Reshaping a minibinder against a galectin

The starting design is a 66-residue minibinder that lays a strand and a helix along the edge of a beta sheet in its target, a galectin from Osteoglossocephalai.

Target sequence: PQTVPFTGSIQGGLQDGKTITITGKVKLNAKRFHVNLQCGSRAGADVALHFNPRFDNYPGYVVLNTCRSSAWGAEERKYEAPFPRGSTFTLTIMVSPDKYKLIANGNHFMEFNHRIPFSQMDTIAVDGGVELASISFQNPMVSQQASGNLKITEQD

Starting design: MSEREKMREVIQEIFSVLSKKNIPAAIYFPGENEYKIIVYLDDKTAESKVSNLEELKSVLEFLKKL

A model of the two together, with the target as the first chain:
């Protein structure tokens, strides 16, 4: 697992039909964690999607929001803990023209209407009480591809 | 900087190259200084598992040439 904070560039930025899948493990003592889709990696970056599971009260809840010019918008909350402390998880974020669709462990969880145009968002950030296991990016035109192995070796 | 910090910088550069070239990928973090990088090309998949800085830099150079 990779420790957080972690930031990485989103392949091709966000676009209609983009899918991002994050896997990891929620720490046993987590207070909260977040996954952001944001503009750049510097402090104060605009955040188009802040996905923020919290464990302040049992069993937990999820807060969604935006941050623009260092000002948080109105929170959207769901009082359900799809990713319990100590569990492994899969979060899938699907971008559509009008919203993000959030899928928790293969099941539809929440939707979040765009408040900030998604095309400028080029960075995923993960922080809080989690360990990161993988990040994968799927473009809208991606289909199953024939498997071919290229070995990246010392010869490079 | 430590090798770990240098590797984190190289992984950030790998993310940047994949983003600029619009190459779909899955990046796994098996251990603290370990990475598995899978890239999905038009008709094939390229995969590398690395455990040190030199191996990770070799992946970066490969990706720059795609």
């Amino acid at each position: 697992p990779q420790t957080v904070p972690f930031t990485g560039s989103i392949q091709g930025g966000l676009q209609d039909g983009k899918t991002i899948t994050i896997t990891g493990k929620v720490k046993l003592n987590a207070k909260r964690f977040h996954v952001n889709l944001q503009c750049g990696s510097r402090a104060g970056a605009d955040v188009a999607l802040h996905f923020n599971p919290r464990f302040d009260n049992y069993p937990g809840y999820v807060v969604l929001n935006t941050c623009r010019s260092s000002a948080w918008g109105a929170e959207e909350r769901k009082y359900e803990a799809p990713f319990p402390r100590g569990s492994t998880f899969t979060l899938t974020i699907m971008v559509s023209p009008d919203k993000y669709k959030l899928i928790a462990n293969g099941n539809h969880f929440m939707e979040f209407n765009h408040r900030i145009p998604f095309s400028q968002m080029d960075t995923i950030a993960v922080d809080g009480g989690v360990e990161l296991a993988s990040i994968s990016f799927q473009n809208p035109m991606v289909s199953q591809q024939a498997s071919g192995n290229l070995k990246i070796t010392e010869q490079d | 900087m430590s090798e770990r910090e240098k590797m984190r910088e190289v992984i950030q550069e790998i993310f940047s190259v994949l983003s600029k070239k619009n190459i779909p990928a899955a990046i796994y973090f098996p251990g603290e200084n370990e990475y598995k990088i899978i890239v999905y090309l038009d008709d094939k998949t390229a995969e590398s598992k690395v455990s040190n800085l030199e191996e990770l830099k070799s992946v970066l150079e490969f990706l720059k040439k795609l």

Every structure and binding effect here is computed, not measured.

The binder's first strand pairs with the target backbone: Ala25, Ile27 and the loop residue Phe29 hydrogen-bond to target Phe137, Ile135 and Ala133, respectively. Phe29 also nestles against target Phe6 and Leu132. From the binder's first helix, Phe15 rests on target Phe6 and Phe137, while Arg8, Gln12 and Ser19 bond to the backbone of the target's N-terminal stretch.

Each variant is compared with the baseline, the best design so far. Swaps always refer to binder residues.

1. Do Arg8→Tyr and Ala26→Thr make this a better binder? Result: Yes, a far better one, the prediction says. In the first helix, Tyr8 trades arginine's hydrogen bond to the backbone of target Pro5 for one to Thr7, and leans on target Phe6. On the first strand, Thr26 keeps alanine's contact with target Ser136 and adds a hydrogen bond, a natural pairing for two small hydroxyl side chains. Either swap could be responsible, and both enter the baseline.

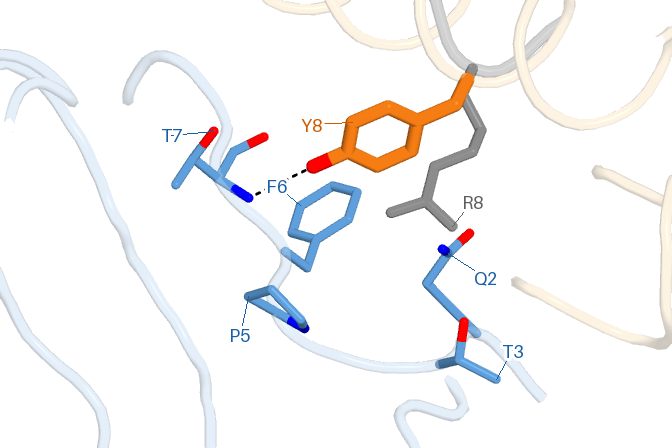
Arg8→Tyr, with the old side chain in gray, the new one in orange, and target residues including Pro5, Phe6 and Thr7 in blue. Only one of the repeated predictions is pictured each time, with dashes for its possible hydrogen bonds; the text goes by what most predictions agree on, which may be fewer bonds.

2. Do Phe29→Trp and Glu47→Leu weaken binding? Result: Yes, predicted binding falls sharply. Trp29 keeps most of the loop's contacts and adds a hydrogen bond to target Gln2. On the third strand, Leu47 loses a backbone hydrogen bond to target Ile152. That loss or the bulkier ring may be the cost. Neither swap is kept.

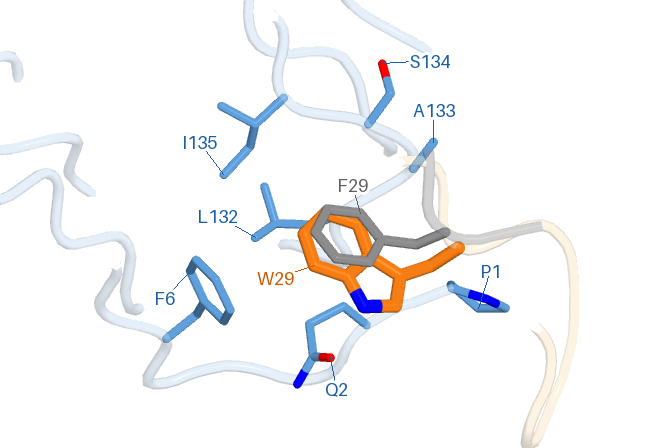
Phe29→Trp beside target Gln2, Phe6 and Leu132.

3. How does binding shift, if at all, with Tyr8→Arg and Gln12→Ser? Result: It is predicted to shift far upward. The restored Arg8 still touches target Phe6, and hydrogen-bonds to target Gln2 and the backbone of Thr3 and Pro5. Arginine's several donors suit such a run of backbone carbonyls. One helical turn along, Ser12 bonds to the backbone of target Ser9, where glutamine only grazed Thr7. Both are kept, so the baseline now differs from the start by Ser12 and Thr26.

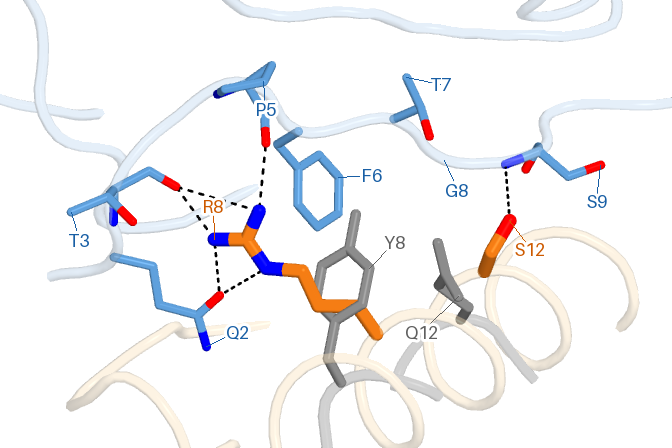
Tyr8→Arg and Gln12→Ser along target Gln2, Thr3, Pro5, Phe6 and Ser9.

4. After Phe29→Val and Phe62→His, how well does this binder bind? Result: Far less well, by prediction. Phe29 had spread across target Phe6 and Leu132 through Ile135, while Phe62, in the second helix, had no lasting contact. The variant cannot be placed reliably, so its new contacts are unknown. Valine may be too small to replace the loop's ring. The baseline stands.

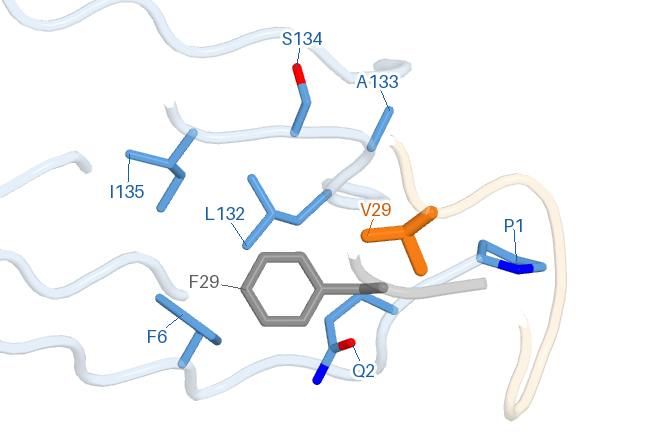
Phe29→Val with target Phe6, Leu132 and Ile135.

5. Before Glu32→Ser and Tyr40→Gln go on an order sheet, do they hurt binding? Result: Yes, modelled binding suffers badly. Loop residue Glu32 lay against target Gln2 and hydrogen-bonded to Thr3; serine holds neither. Binder Arg4 and Arg8 also lose bonds to that segment, suggesting a looser grip on the N-terminus. On the second strand, Gln40 gives up only a faint touch on target Gln138. Both swaps are dropped.

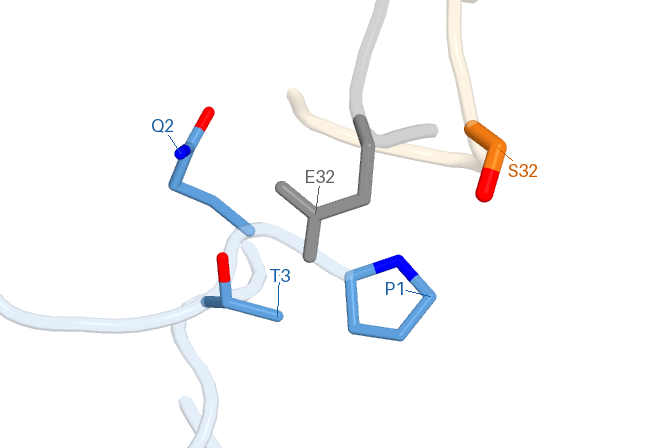
Glu32→Ser near target Pro1, Gln2 and Thr3.

6. Do Arg8→Gln and Ile27→Trp improve this binder? Result: No, it is predicted to be worse. Gln8 merely brushes target Gln2, in place of arginine's hydrogen-bond network. Trp27 keeps the strand pairing with target Ile135 and adds a bond to Gln11, but the binder shifts and Ser12 loses its bond to target Ser9. The new contacts apparently do not repay the losses, and the baseline stays.

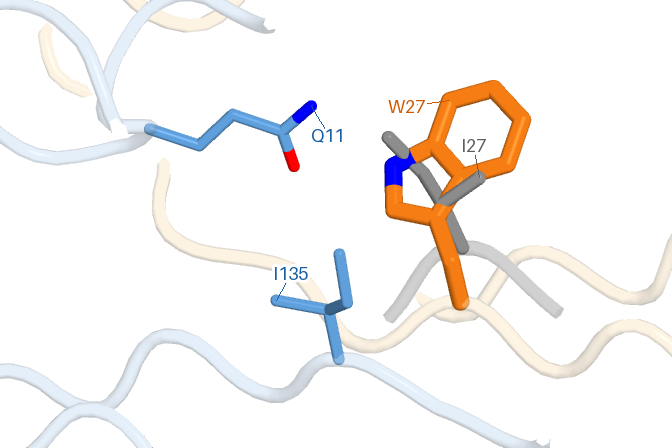
Ile27→Trp with target Gln11 and Ile135.

7. Do Ser16→Arg and Glu32→Ser weaken binding? Result: Yes, computed binding drops steeply. In the first helix, Arg16 only skims target Ser9, much as serine did. Ser32 again lets go of target Gln2 and Thr3, the binder moves, and its Arg4 and Arg8 lose bonds to target Thr3. Two poor variants now share Ser32, making it the likelier cause. Neither swap carries forward.

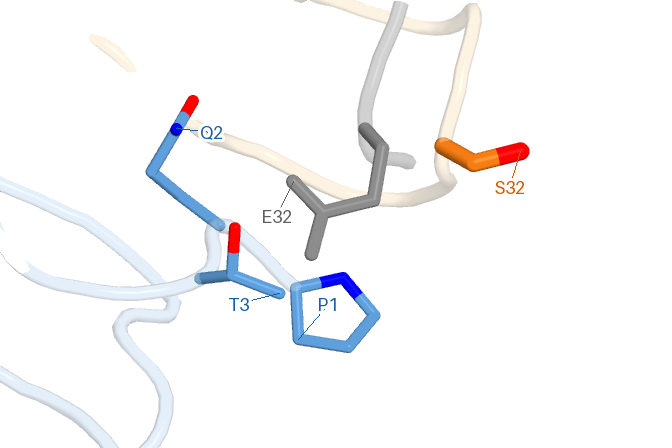
Glu32→Ser beside target Pro1, Gln2 and Thr3.

8. Which way does binding move, if at all, with Phe15→Met and Glu32→Asp? Result: Upward, in the prediction. Met15 keeps the helix against target Phe6, Gly8 and Phe137 but gives up Ser9, Ile124 and Ile135. Asp32 replaces glutamate's contacts with a hydrogen bond from its backbone to target Gln2. These sparser contacts do not explain the gain, though flexible methionine may fit more comfortably and aspartate preserves the negative charge. Both join the baseline.

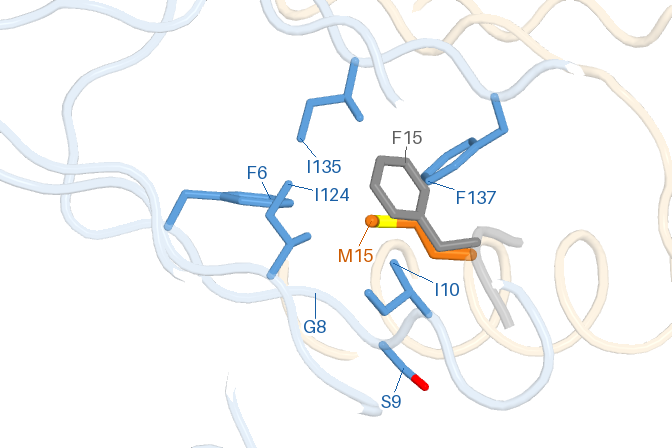
Phe15→Met among target Phe6, Gly8, Ile124 and Phe137.

9. After Ser19→Thr and Pro24→Asn, how well does the design bind? Result: About as well as before, by prediction. In the first helix, Thr19 keeps target Ile10 and also reaches Phe137. In the following loop, Asn24 turns proline's glancing contacts into packing against target Gln138 and hydrogen bonds to Asn139. Bonds to target Lys18 and Ser136 disappear elsewhere, perhaps cancelling the gains. The baseline is unchanged.

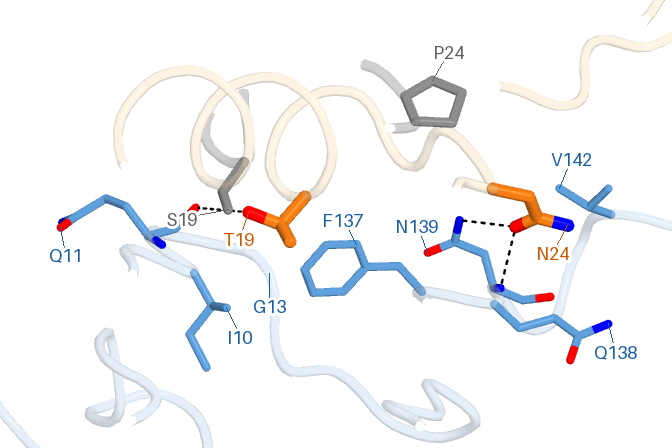
Ser19→Thr and Pro24→Asn with target Ile10, Phe137, Gln138 and Asn139.

10. Would ordering the design with Arg8→Lys and Ser19→Thr cost any binding? Result: Yes, predicted binding suffers. Lys8 keeps the positive charge but loses arginine's hydrogen bonds and hardly reaches target Pro5. Thr19 adds contact with target Gly13 and Phe137. Since Thr19 was tolerated in the previous variant, lysine is the stronger suspect. Neither is kept.

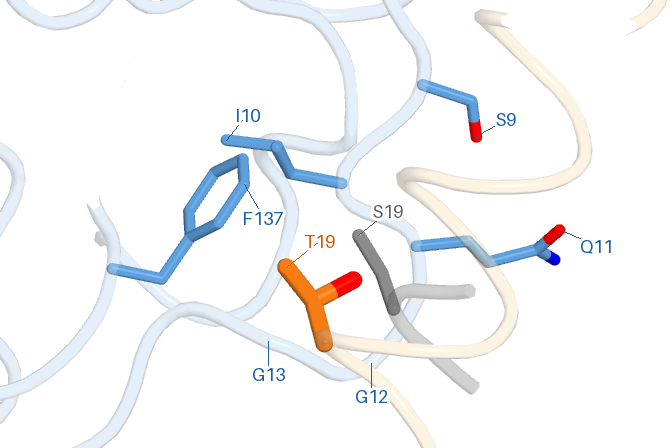
Ser19→Thr beside target Ile10, Gly13 and Phe137.

11. Do Ser16→Gly and Ser19→Thr make a better binder? Result: No, it is predicted to be about the same. Gly16 forms a backbone hydrogen bond with target Ser9, which serine only brushed. Thr19 again spreads onto target Gly13 and Phe137, and bonds to the backbone of Gln11. Binder Ala25 and Thr26 lose their bonds to target Ser136, so the helix may gain at the strand's expense. The baseline holds.

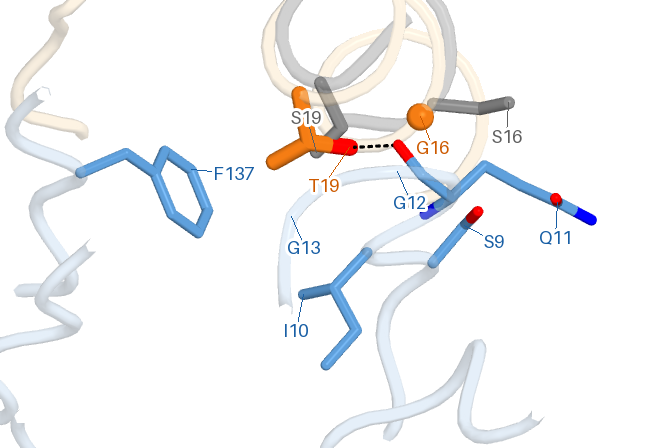
Ser16→Gly and Ser19→Thr along target Ser9, Ile10, Gln11 and Phe137.

12. Do Arg8→Tyr and Lys44→Asn weaken binding? Result: Yes, by a wide computed margin. Tyr8 retains contact with target Phe6 but none of arginine's hydrogen bonds, and Asn44, on the third strand, loses lysine's contact with target Glu154. Tyr8 was part of a large gain in variant 1, but that gain may have come from Thr26, or depended on neighbours that have since changed. Both swaps are set aside.

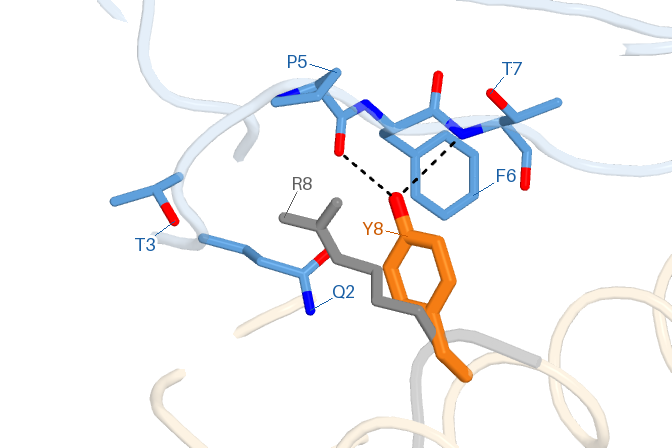
Arg8→Tyr with target Gln2, Thr3, Pro5 and Phe6.

13. How does binding shift, if at all, with Arg8→Lys and Tyr28→Trp? Result: It is predicted to shift far downward. Lys8 makes only fleeting contact with target Gln2, Thr3 and Pro5. On the first strand, Trp28 rests on target Ser134 as tyrosine did, while binder Ala25 loses its bond to target Ser136. Charge alone again seems insufficient at position 8, though tryptophan may add to the cost. The baseline stays.

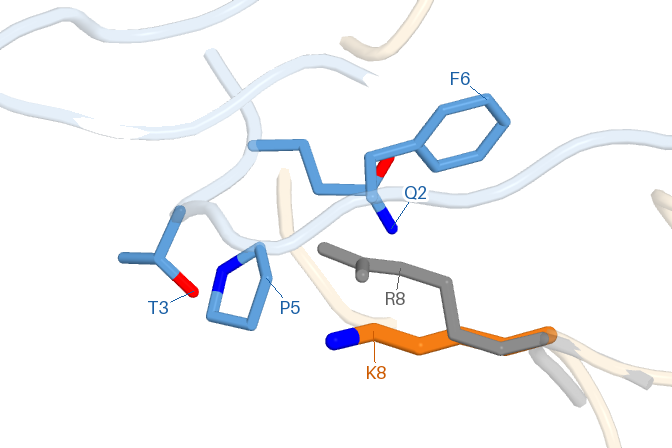
Arg8→Lys near target Gln2, Thr3, Pro5 and Phe6.

14. After Tyr35→Asn and Glu47→Asp, how well does this binder bind? Result: It is expected to bind far less well. On the second strand, Tyr35 lay against target Gln2 and hydrogen-bonded to it; the shorter asparagine does neither. Asp47 grazes target Lys151 and Ile152, where glutamate had no stable contact. The binder shifts, and its Gly31 and Glu34 also lose bonds to target Gln2, suggesting that this cluster matters. Neither swap is kept.

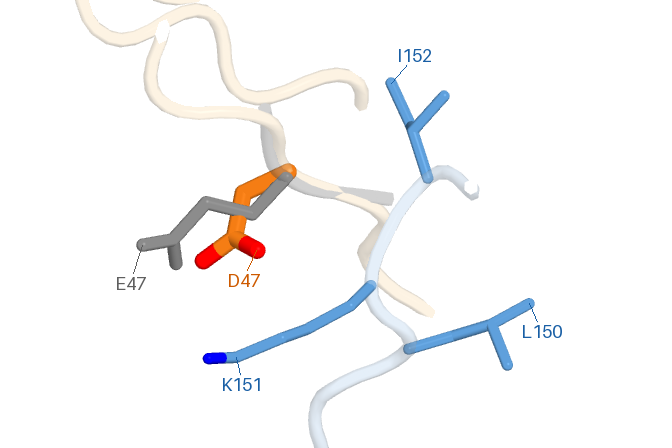
Glu47→Asp near target Leu150, Lys151 and Ile152, with the old binder laid onto the new pose.

15. Before Phe29→Leu and Asp32→Ala go on an order sheet, do they hurt binding? Result: Yes, predicted binding suffers greatly. The binder changes position, with Leu29 leaving the patch around target Phe6 and only skimming Met141. Ala32 loses the bond to target Gln2. The loop gives up its ring and an acidic side chain together, so either could be to blame. The baseline stands.

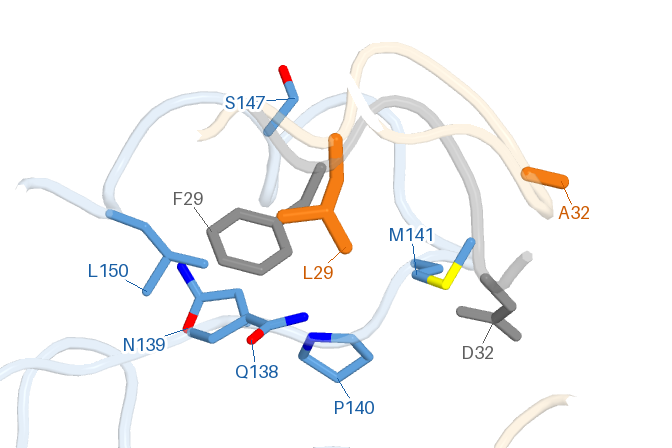
Phe29→Leu and Asp32→Ala with target Gln138 through Met141, the old binder overlaid on the new pose.

16. Do Phe29→Met and Pro30→Tyr make this a better binder? Result: No, a far worse one in the prediction. The loop relocates: Met29 meets target Glu75 and Arg77 instead of the Phe6 patch, and Tyr30 brushes target Glu75 where proline brushed Pro1. Binder Met15 also loses target Phe137. The flat ring, proline's rigidity or both may have kept the loop seated. Both swaps are dropped.

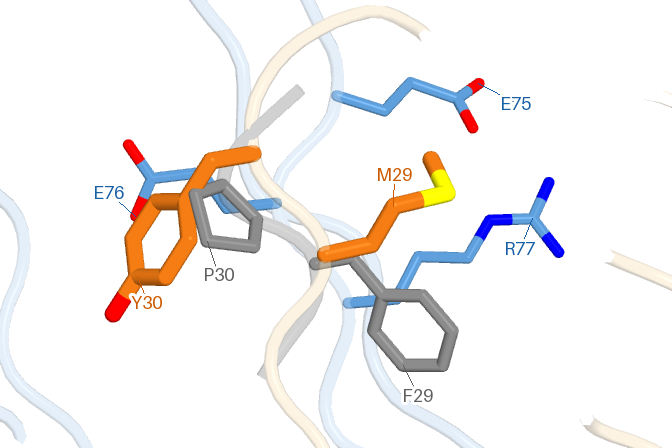
Phe29→Met and Pro30→Tyr near target Glu75, Glu76 and Arg77, with the old binder superimposed on the new pose.

17. Do Arg4→Lys and Tyr40→Phe weaken binding? Result: No, predicted binding looks essentially unaffected. Early in the first helix, Lys4 loses arginine's hydrogen bond to target Thr3, while position 40 makes no lasting contact with either ring. Binder Ala25 also loses its bond to target Ser136. These bonds appear dispensable here, and the baseline is retained.

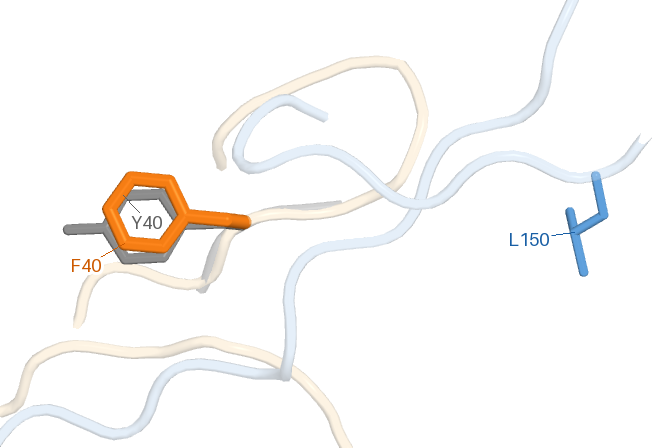
Tyr40→Phe with target Leu150.

The best design overall is variant 8, which differs from the start by Gln12→Ser, Phe15→Met, Ala26→Thr and Glu32→Asp. It is predicted to bind far better than the starting design, with a confidently modelled interface.

Final design: MSEREKMREVISEIMSVLSKKNIPATIYFPGDNEYKIIVYLDDKTAESKVSNLEELKSVLEFLKKL

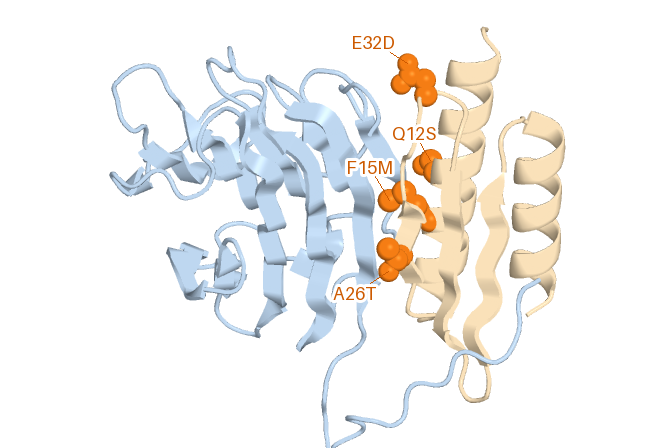
The final complex, with the target in pale blue, the binder in pale orange and side chains that differ from the start as orange spheres.

What does this target want from a binder? Because swaps came in pairs, preferences at single positions are inferences. The predictions favor backbone pairing with target Ala133 through Phe137, with threonine at binder position 26 to meet target Ser136 and phenylalanine at 29 to cover target Phe6 and Leu132. On the binder's helix, they favor arginine at 8 to hydrogen-bond with the target's N-terminal backbone, a small polar serine at 12 and a flexible, hydrophobic methionine at 15. Near target Gln2, they favor an acidic residue at binder position 32 and tyrosine at 35.

The predictions argue against replacing binder Phe29, since every variant that did so fared far worse. They also discourage treating lysine as a stand-in for Arg8, or putting serine or alanine at 32. Binder positions 4, 16, 19, 24 and 40 tolerate some swaps, but extra contacts there bring no predicted gain in variants that also lose bonds along the paired strand.